# Editing a nanobody against an Acetobacteraceae anti-sigma factor antagonist

The target was an anti-sigma factor antagonist from Acetobacteraceae, possibly a single domain of the protein.

Target sequence: MDLAFETLPSGALCIALTGRLDITGASAVELRFTALAAGHKAVVVDMDGVEFMASMGLRLLVMAARAANSKGGRLVLWRPRPVVADVITTSGLDALLPMVTELSEAESRVQA

Starting nanobody, numbered sequentially along the chain: QVQLVESGGGSVQAGGSLRLSCAASGNIFSIFIMGWFRQGPGKEREGVASISIDSGRTYYTDSVKGRFTISQDNAKNTIYLQMNSLKPEDTAMYFCAGSDDINSPLLGPNDDYYWGRGTQVTVSS

Predicted structure:
Amino acid sequence: MDLAFETLPSGALCIALTGRLDITGASAVELRFTALAAGHKAVVVDMDGVEFMASMGLRLLVMAARAANSKGGRLVLWRPRPVVADVITTSGLDALLPMVTELSEAESRVQA
Amino acid sequence: QVQLVESGGGSVQAGGSLRLSCAASGNIFSIFIMGWFRQGPGKEREGVASISIDSGRTYYTDSVKGRFTISQDNAKNTIYLQMNSLKPEDTAMYFCAGSDDINSPLLGPNDDYYWGRGTQVTVSS
């Protein structure tokens, strides 16, 4: 599991995750991911590179979303693959972890 | 450290109602699920109802479905258990519990949960 980030022209932070969000993958990025999510008001998480997500990965995303929300920020998931999106939907977490397919929509949601 | 404080227990006649409250305080950021357990005289502690803090999904043990309702007020970090149509079999010490496991339905007892001290509910026939 690799983590990269960049600031978008809108000022939003884009965090790109690549690999598997299992126990090992989530642990490998937890400190960096959580710190970045808590430190910015507008966070877009690029999920296109995430092949698989287990419960530990879901926990990571929820904690990051809570951290962002507690500081008045917003976090949105951009382009999660169907297998990952299904985990979020079946867990009932769509409202906390909004998912979009277009970057422009992700940016609009985090800037509102 | 997390503190869970129950209130609202008491004695009622069969068919009556009670509403339990559990206020959470302290470092509650990592609590994903809260719920209620109960322990009757000479019995093991059993899960009653739980609620996912983030999704609002609820779970109930079969013996209370349709009679008990769990709810939350996230602004107050509080969950409630509305207990209607109470039966003598509902007599127990009721415990608030919290879990840092996002997938736990809080149905089996676990020493790793956060626990309140309990509030007594007594239902007379």

All structures and outcomes here were computed, and none was confirmed by experiment.

## Mutant 1: F32R+I53L+D54W+D100N

These edits covered the binder's F32 in CDR1, I53 and D54 in CDR2, and D100 in CDR3. The starting nanobody could not be placed reliably on the target, so their contacts were unknown. Once assessed, the mutant was predicted to underperform the parent sequence. Its placement was also uncertain, leaving no structural explanation.

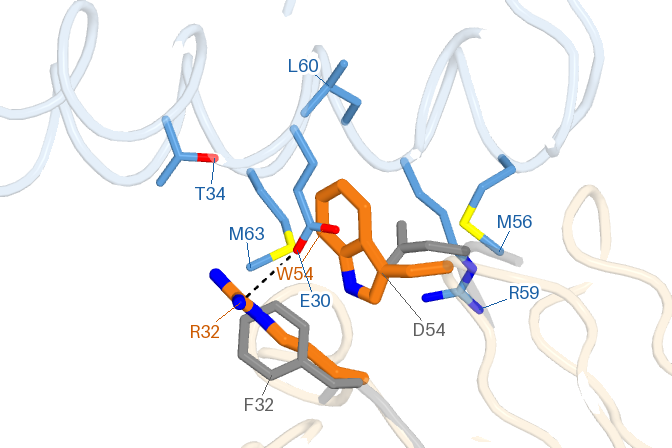
D54W and F32R near target M56, R59 and M63, with the old binder overlaid on the new pose (old side chains gray, new ones orange, target residues blue). These views use one predicted model apiece and draw its polar contacts as dashes; a bond that most other predictions lack is treated as absent in the text.

## Mutant 2: I31Y+F32L

This pair moved an aromatic ring one position earlier in CDR1, again with no known contacts for the old residues. The mutant's predicted affinity for the target decreased. It still lacked a dependable binding mode, so the cause was unclear.

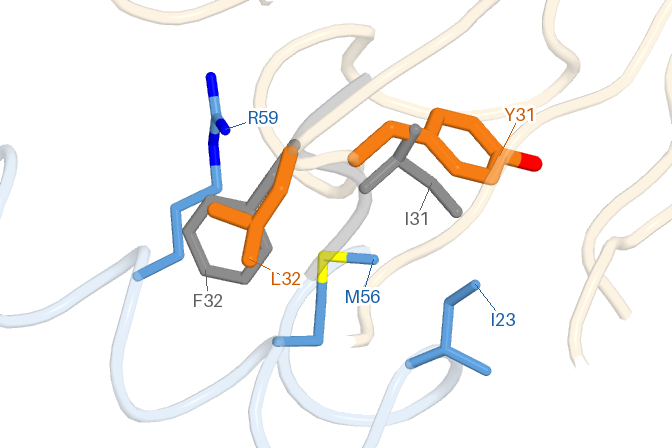
I31Y and F32L near target I23, M56 and R59, with the old binder overlaid on the new pose.

## Mutant 3: N110G

The binder's N110 sat in CDR3, its contacts likewise unknown. With N110G in place, the target was predicted to be engaged better than by the parent sequence, and the edit was carried forward. The complex now had a defined arrangement, although G110 itself made no consistent contact. Glycine allows backbone angles that other residues disfavor, so it may have helped CDR3 adopt a suitable shape.

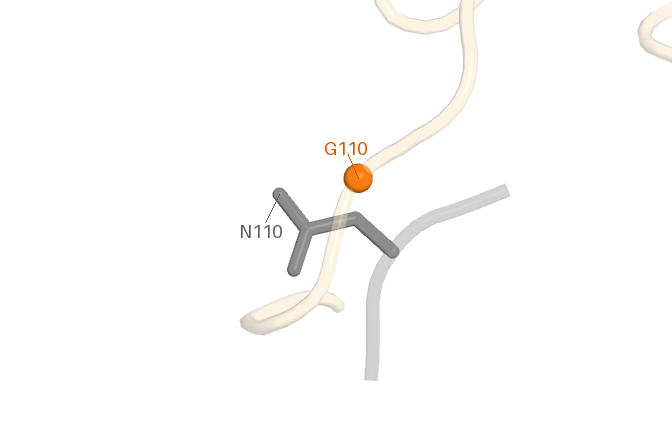
N110G, with the old binder overlaid on the new pose and no target residue near enough to draw.

## Mutant 4: F32A+D54Q+S55K+R57L

In the new parent sequence, F32 lay against the target's helical residues R59, V62, M63 and R66. In CDR2, D54 formed a salt bridge with target R66 and touched L96, while binder S55 rested on target G92. Binder R57 hydrogen-bonded to the target's T90 backbone and touched S91.

On assessment, the mutant fell far below the parent sequence in predicted binding and could no longer be positioned reliably. Losing a ring, a salt bridge and a hydrogen bond together was probably too much, though no single edit could be blamed.

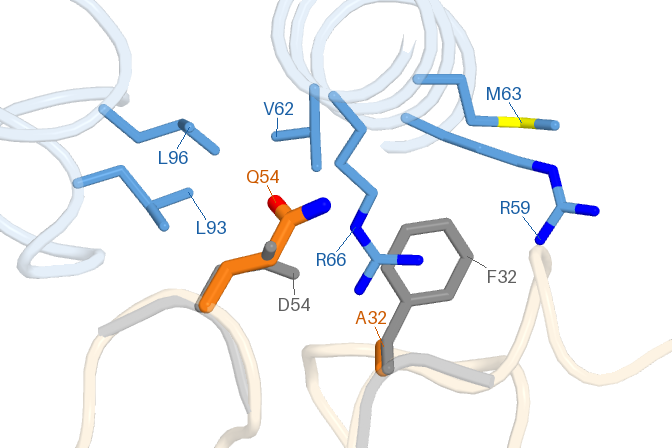
D54Q and F32A overlaid on the earlier pose, near target R59, V62, M63 and R66.

## Mutant 5: F29K+N103L

The binder's F29, in CDR1, leaned on target M63 and R66, and its backbone hydrogen-bonded to R66. N103, in CDR3, only grazed target S55. Predicted affinity was about maintained, and the parent sequence stayed.

K29 kept the backbone bond but lost the ring's packing, while L103 settled against target S55 and L58. Nearby, binder D100 gained a salt bridge with target R59, and binder D101 and I102 gained contacts with target S55. The gains and losses may have cancelled out.

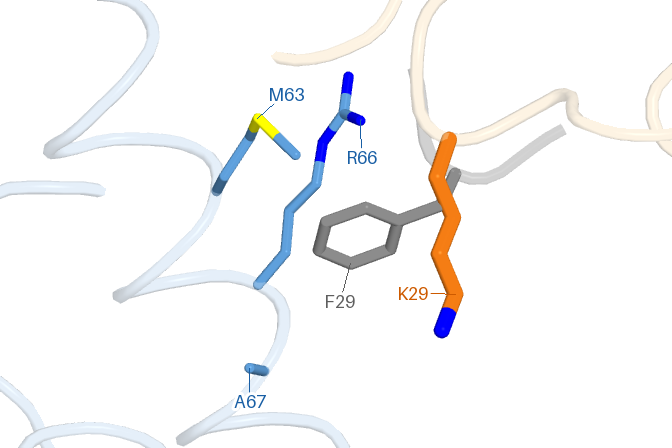
F29K beside target M63, R66 and A67.

## Mutant 6: R57S+D100S+N103P+G108L

Binder R57 contacted target T90 and S91, and the backbone of binder D100 hydrogen-bonded to target R59. Further along CDR3, N103 brushed target S55 and G108 had no regular partner. With these edits in place, modelled engagement was far worse than for the parent sequence.

The binding mode became uncertain. Serine lacks arginine's reach, and adding a proline while removing a glycine could have distorted CDR3, but these effects were not separable.

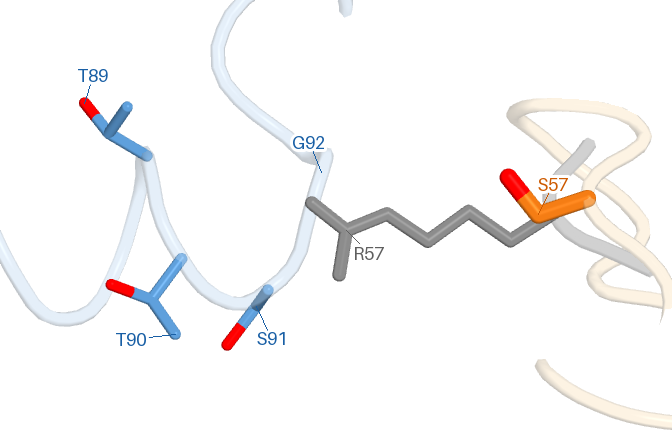
R57S beside target T89, T90, S91 and G92.

## Mutant 7: S30G+I102P

Binder S30, in CDR1, hydrogen-bonded to target R59, and I102, in CDR3, sat against the hydrophobic L58 and V62 of the same target helix. When assessed, the pair was predicted to underperform the parent sequence by a wide margin.

No trustworthy placement emerged. Glycine has no hydroxyl to offer, and proline both shortens the hydrophobic side chain and constrains the backbone, so either edit could have been responsible.

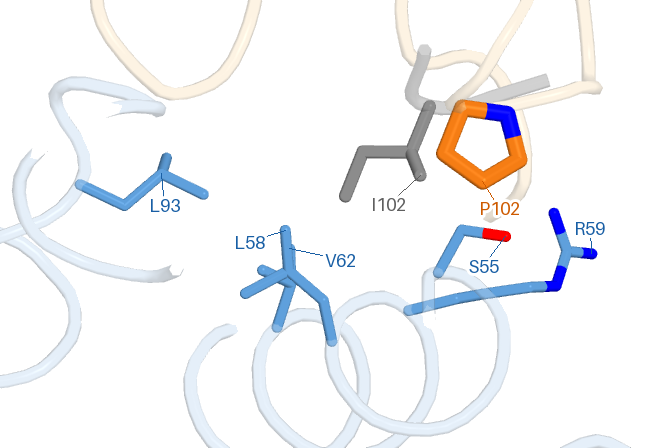
I102P overlaid on the earlier pose, near target L58, R59 and V62.

## Mutant 8: F29K+F32M

Both CDR1 phenylalanines were replaced: F29 touched target M63 and R66, and F32 covered R59, V62, M63 and R66. Predicted affinity decreased sharply, and the complex lost its defined arrangement.

Since mutant 5 had tolerated F29K, F32M was the likelier cause, although it was not tested alone. Flexible methionine may be a poor substitute for a flat ring on this helix.

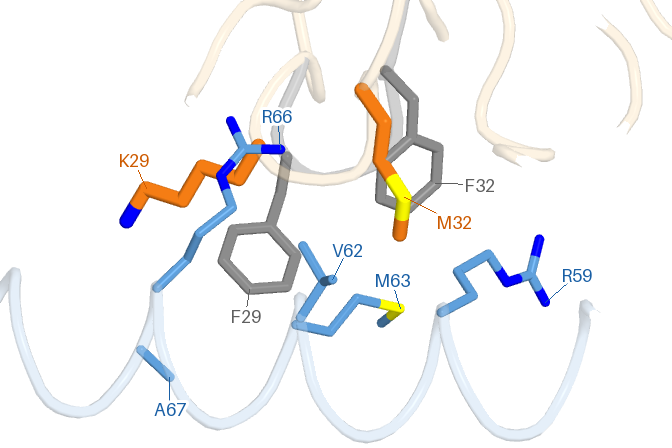
F29K and F32M near target R59, V62, M63 and R66.

## Mutant 9: I33T+S55A+N103L+L106I

Binder I33 in CDR1 and L106 in CDR3 had no lasting contacts. Binder S55 rested on target G92, and binder N103 skimmed target S55. With all four edits in place, the target was predicted to be engaged better, and this became the parent sequence.

Binder A55 stayed on target G92, L103 fitted more closely against target S55, and T33 and I106 remained out of contact. Binder D100 gained a salt bridge with target R59, which I102 now also touched, while F29 lost its packing against target M63 and R66. A snugger CDR3 may explain the gain, but no edit could be credited individually.

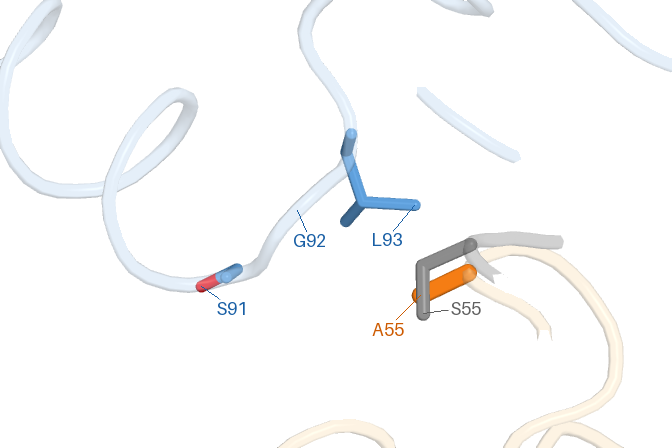
Binder S55A beside target S91, G92 and L93.

## Mutant 10: I31L+D54P+R57K+L103A

The backbone of binder I31 hydrogen-bonded to target R66, and D54 paired with that arginine while touching target V62 and L96. Binder R57 contacted target T90 and S91, and L103 lay against target S55. The assessment put this mutant far behind the parent sequence in predicted binding.

Its position on the target was unresolved. Proline cannot form a salt bridge and may have bent CDR2, though the other three edits could also have contributed.

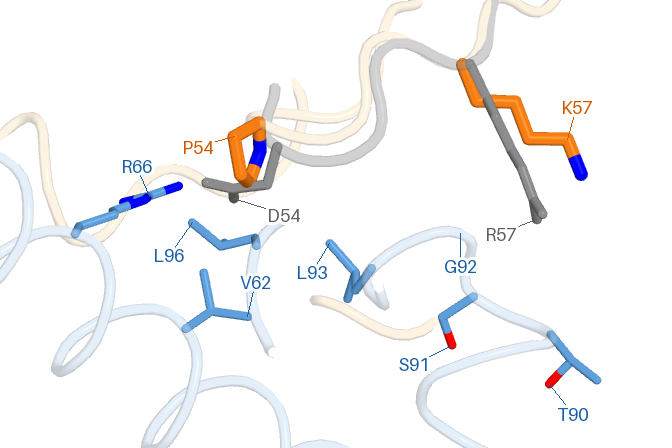
D54P and R57K overlaid on the earlier pose, near target V62, R66, T90 and S91.

## Mutant 11: F32M+D54V+R57S+D100Q

Binder F32 covered the target helix from R59 to R66, and R57 bonded to the target's T90 backbone. Binder D54 and D100 formed salt bridges with target R66 and R59, respectively. The mutant's computed affinity dropped steeply.

No reliable binding mode remained. Removing both acids left the two target arginines without those charge partners, a plausible cost on top of losing the ring and the hydrogen bond.

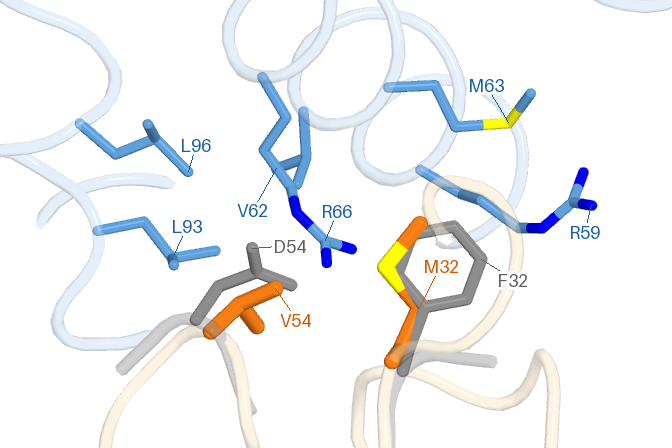
F32M and D54V near target R59, V62, R66 and L96.

## Mutant 12: D54N

This edit put a neutral amide in place of the binder carboxylate that paired with target R66, beside V62 and L96. With D54N in place, predicted engagement was far worse than for the parent sequence, and the placement became uncertain. Asparagine is almost the same size as aspartate, so the result pointed to the negative charge as the feature that mattered.

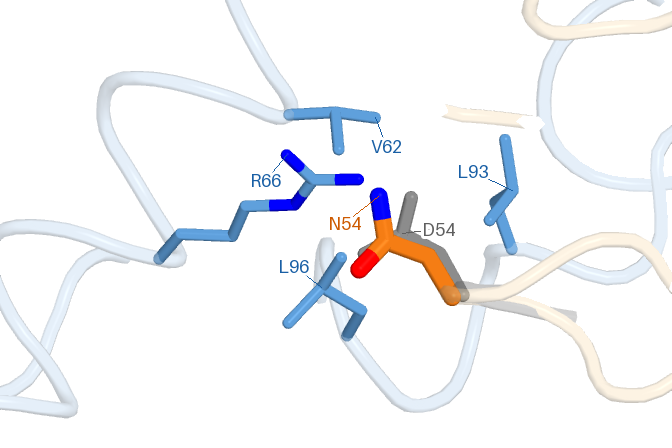
D54N overlaid on the earlier pose, near target V62, R66, L93 and L96.

## Mutant 13: F29K+D101E

By now binder F29 offered only its backbone hydrogen bond to target R66, and D101 in CDR3 had no consistent contact. Once assessed, the mutant was predicted to outperform the parent sequence by a large margin, and both edits were kept.

K29 preserved the backbone bond, and E101 found no stable partner, so the contacts did not explain the gain. Lysine may have suited a position whose ring no longer packed against the target, but F29K had given no net gain alongside N103L in mutant 5, and D101E was never tried alone.

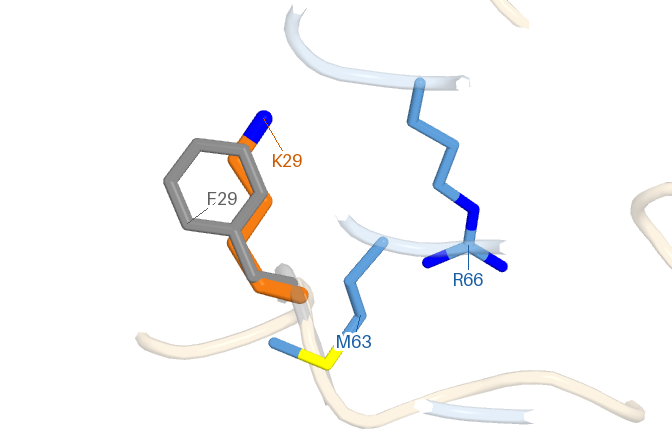
F29K beside target M63 and R66.

## Mutant 14: D54S

Binder D54 still formed its salt bridge with target R66 and touched V62 and L96. With serine there, predicted affinity decreased greatly, and the nanobody could not be placed with confidence. As with asparagine, a neutral hydrogen-bonding group apparently could not replace the charge.

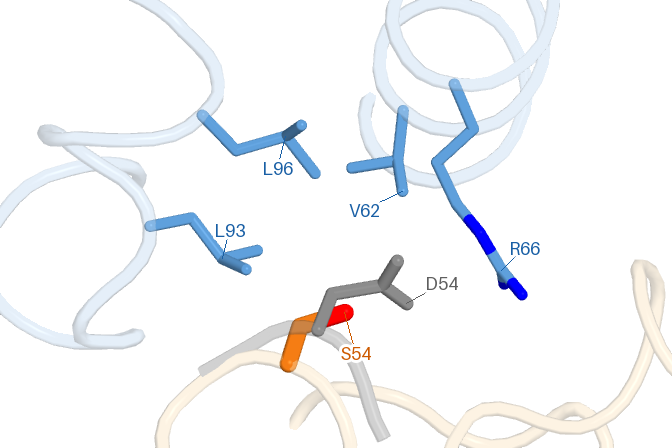
D54S near target V62, R66, L93 and L96.

## Mutant 15: F32Y

This edit added a hydroxyl to the binder ring lying across target R59, V62, M63 and R66. With F32Y in place, the target was predicted to be engaged far worse than by the parent sequence.

Y32 still touched target R59, V62 and R66 and gained a hydrogen bond to the R59 backbone, but it lost M63. Accommodating the hydroxyl probably shifted the ring, at a cost the new bond did not repay.

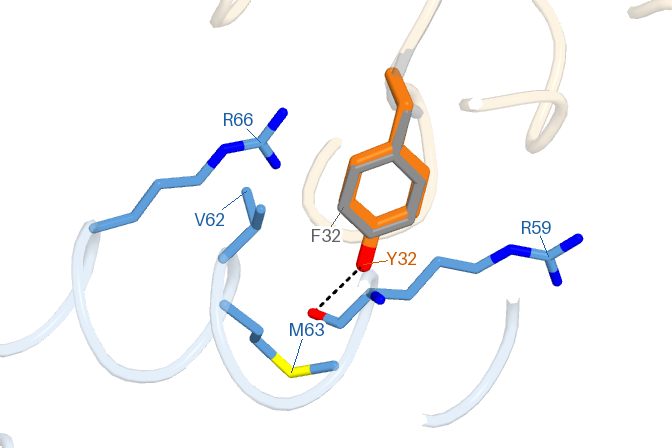
F32Y against target R59, V62, M63 and R66.

## Mutant 16: G108S

Binder G108, in CDR3, made no regular contact with the target. On assessment, the mutant was predicted to perform much like the parent sequence, which was retained. S108 also stayed off the target, suggesting that the loop had room for a small side chain here.

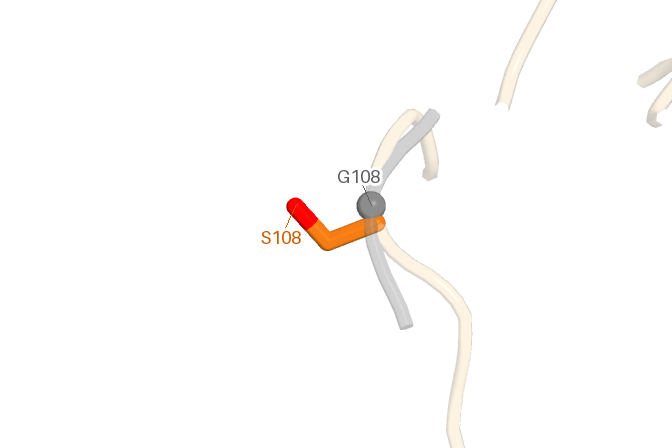
G108S, with no target residue near enough to draw.

## Mutant 17: R57L

Binder R57 reached from CDR2 to hydrogen-bond with the target's T90 backbone. The leucine mutant's predicted affinity decreased, and the edit was not kept. L57 only brushed target S91 and G92. Its shorter, nonpolar side chain cannot donate a hydrogen bond, which likely accounted for the loss.

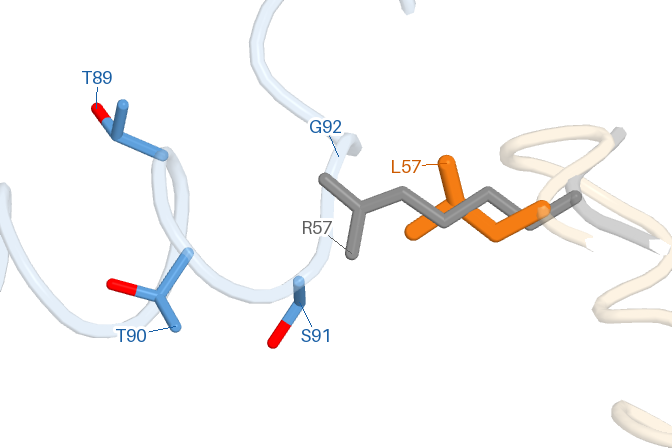
R57L beside target T89, T90, S91 and G92.

## The best design and what this target wants

The best design was mutant 13, carrying F29K+I33T+S55A+D101E+N103L+L106I+N110G. It had a confidently modelled interface and was predicted to bind far better than the starting nanobody.

Final sequence: QVQLVESGGGSVQAGGSLRLSCAASGNIKSIFTMGWFRQGPGKEREGVASISIDAGRTYYTDSVKGRFTISQDNAKNTIYLQMNSLKPEDTAMYFCAGSDEILSPILGPGDDYYWGRGTQVTVSS

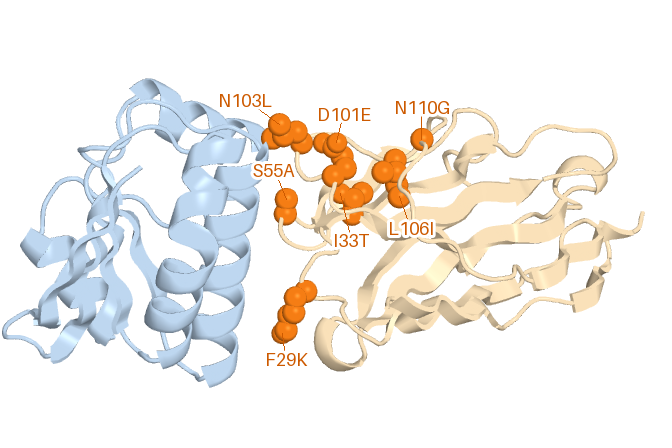
The final complex, with the target pale blue, the binder pale orange and side chains that differ from the start shown as orange spheres.

The predictions favored a binder that covered the target helix from S55 to R66 and reached across to T90, G92 and L96. Single edits gave the clearest evidence for three binder positions: a negatively charged aspartate at 54 to pair with target R66, phenylalanine at 32 to lie across R59, V62, M63 and R66, and arginine at 57 to reach the T90 backbone. Glycine at 110 helped too, probably through loop shape.

Support for the rest came from contacts and combined edits. The favored binder had hydrophobic I102 against target S55, L58, R59 and V62, L103 against target S55, and a small alanine at 55 against target G92. Its backbone hydrogen-bonded to target R66 from positions 29 and 31, and to target R59 from position 100.

The predictions argued against neutralizing binder D54, replacing F32 even with tyrosine, or swapping R57 for leucine. Prolines at binder positions 54, 102 and 103 also looked risky, although each was tried only alongside other edits.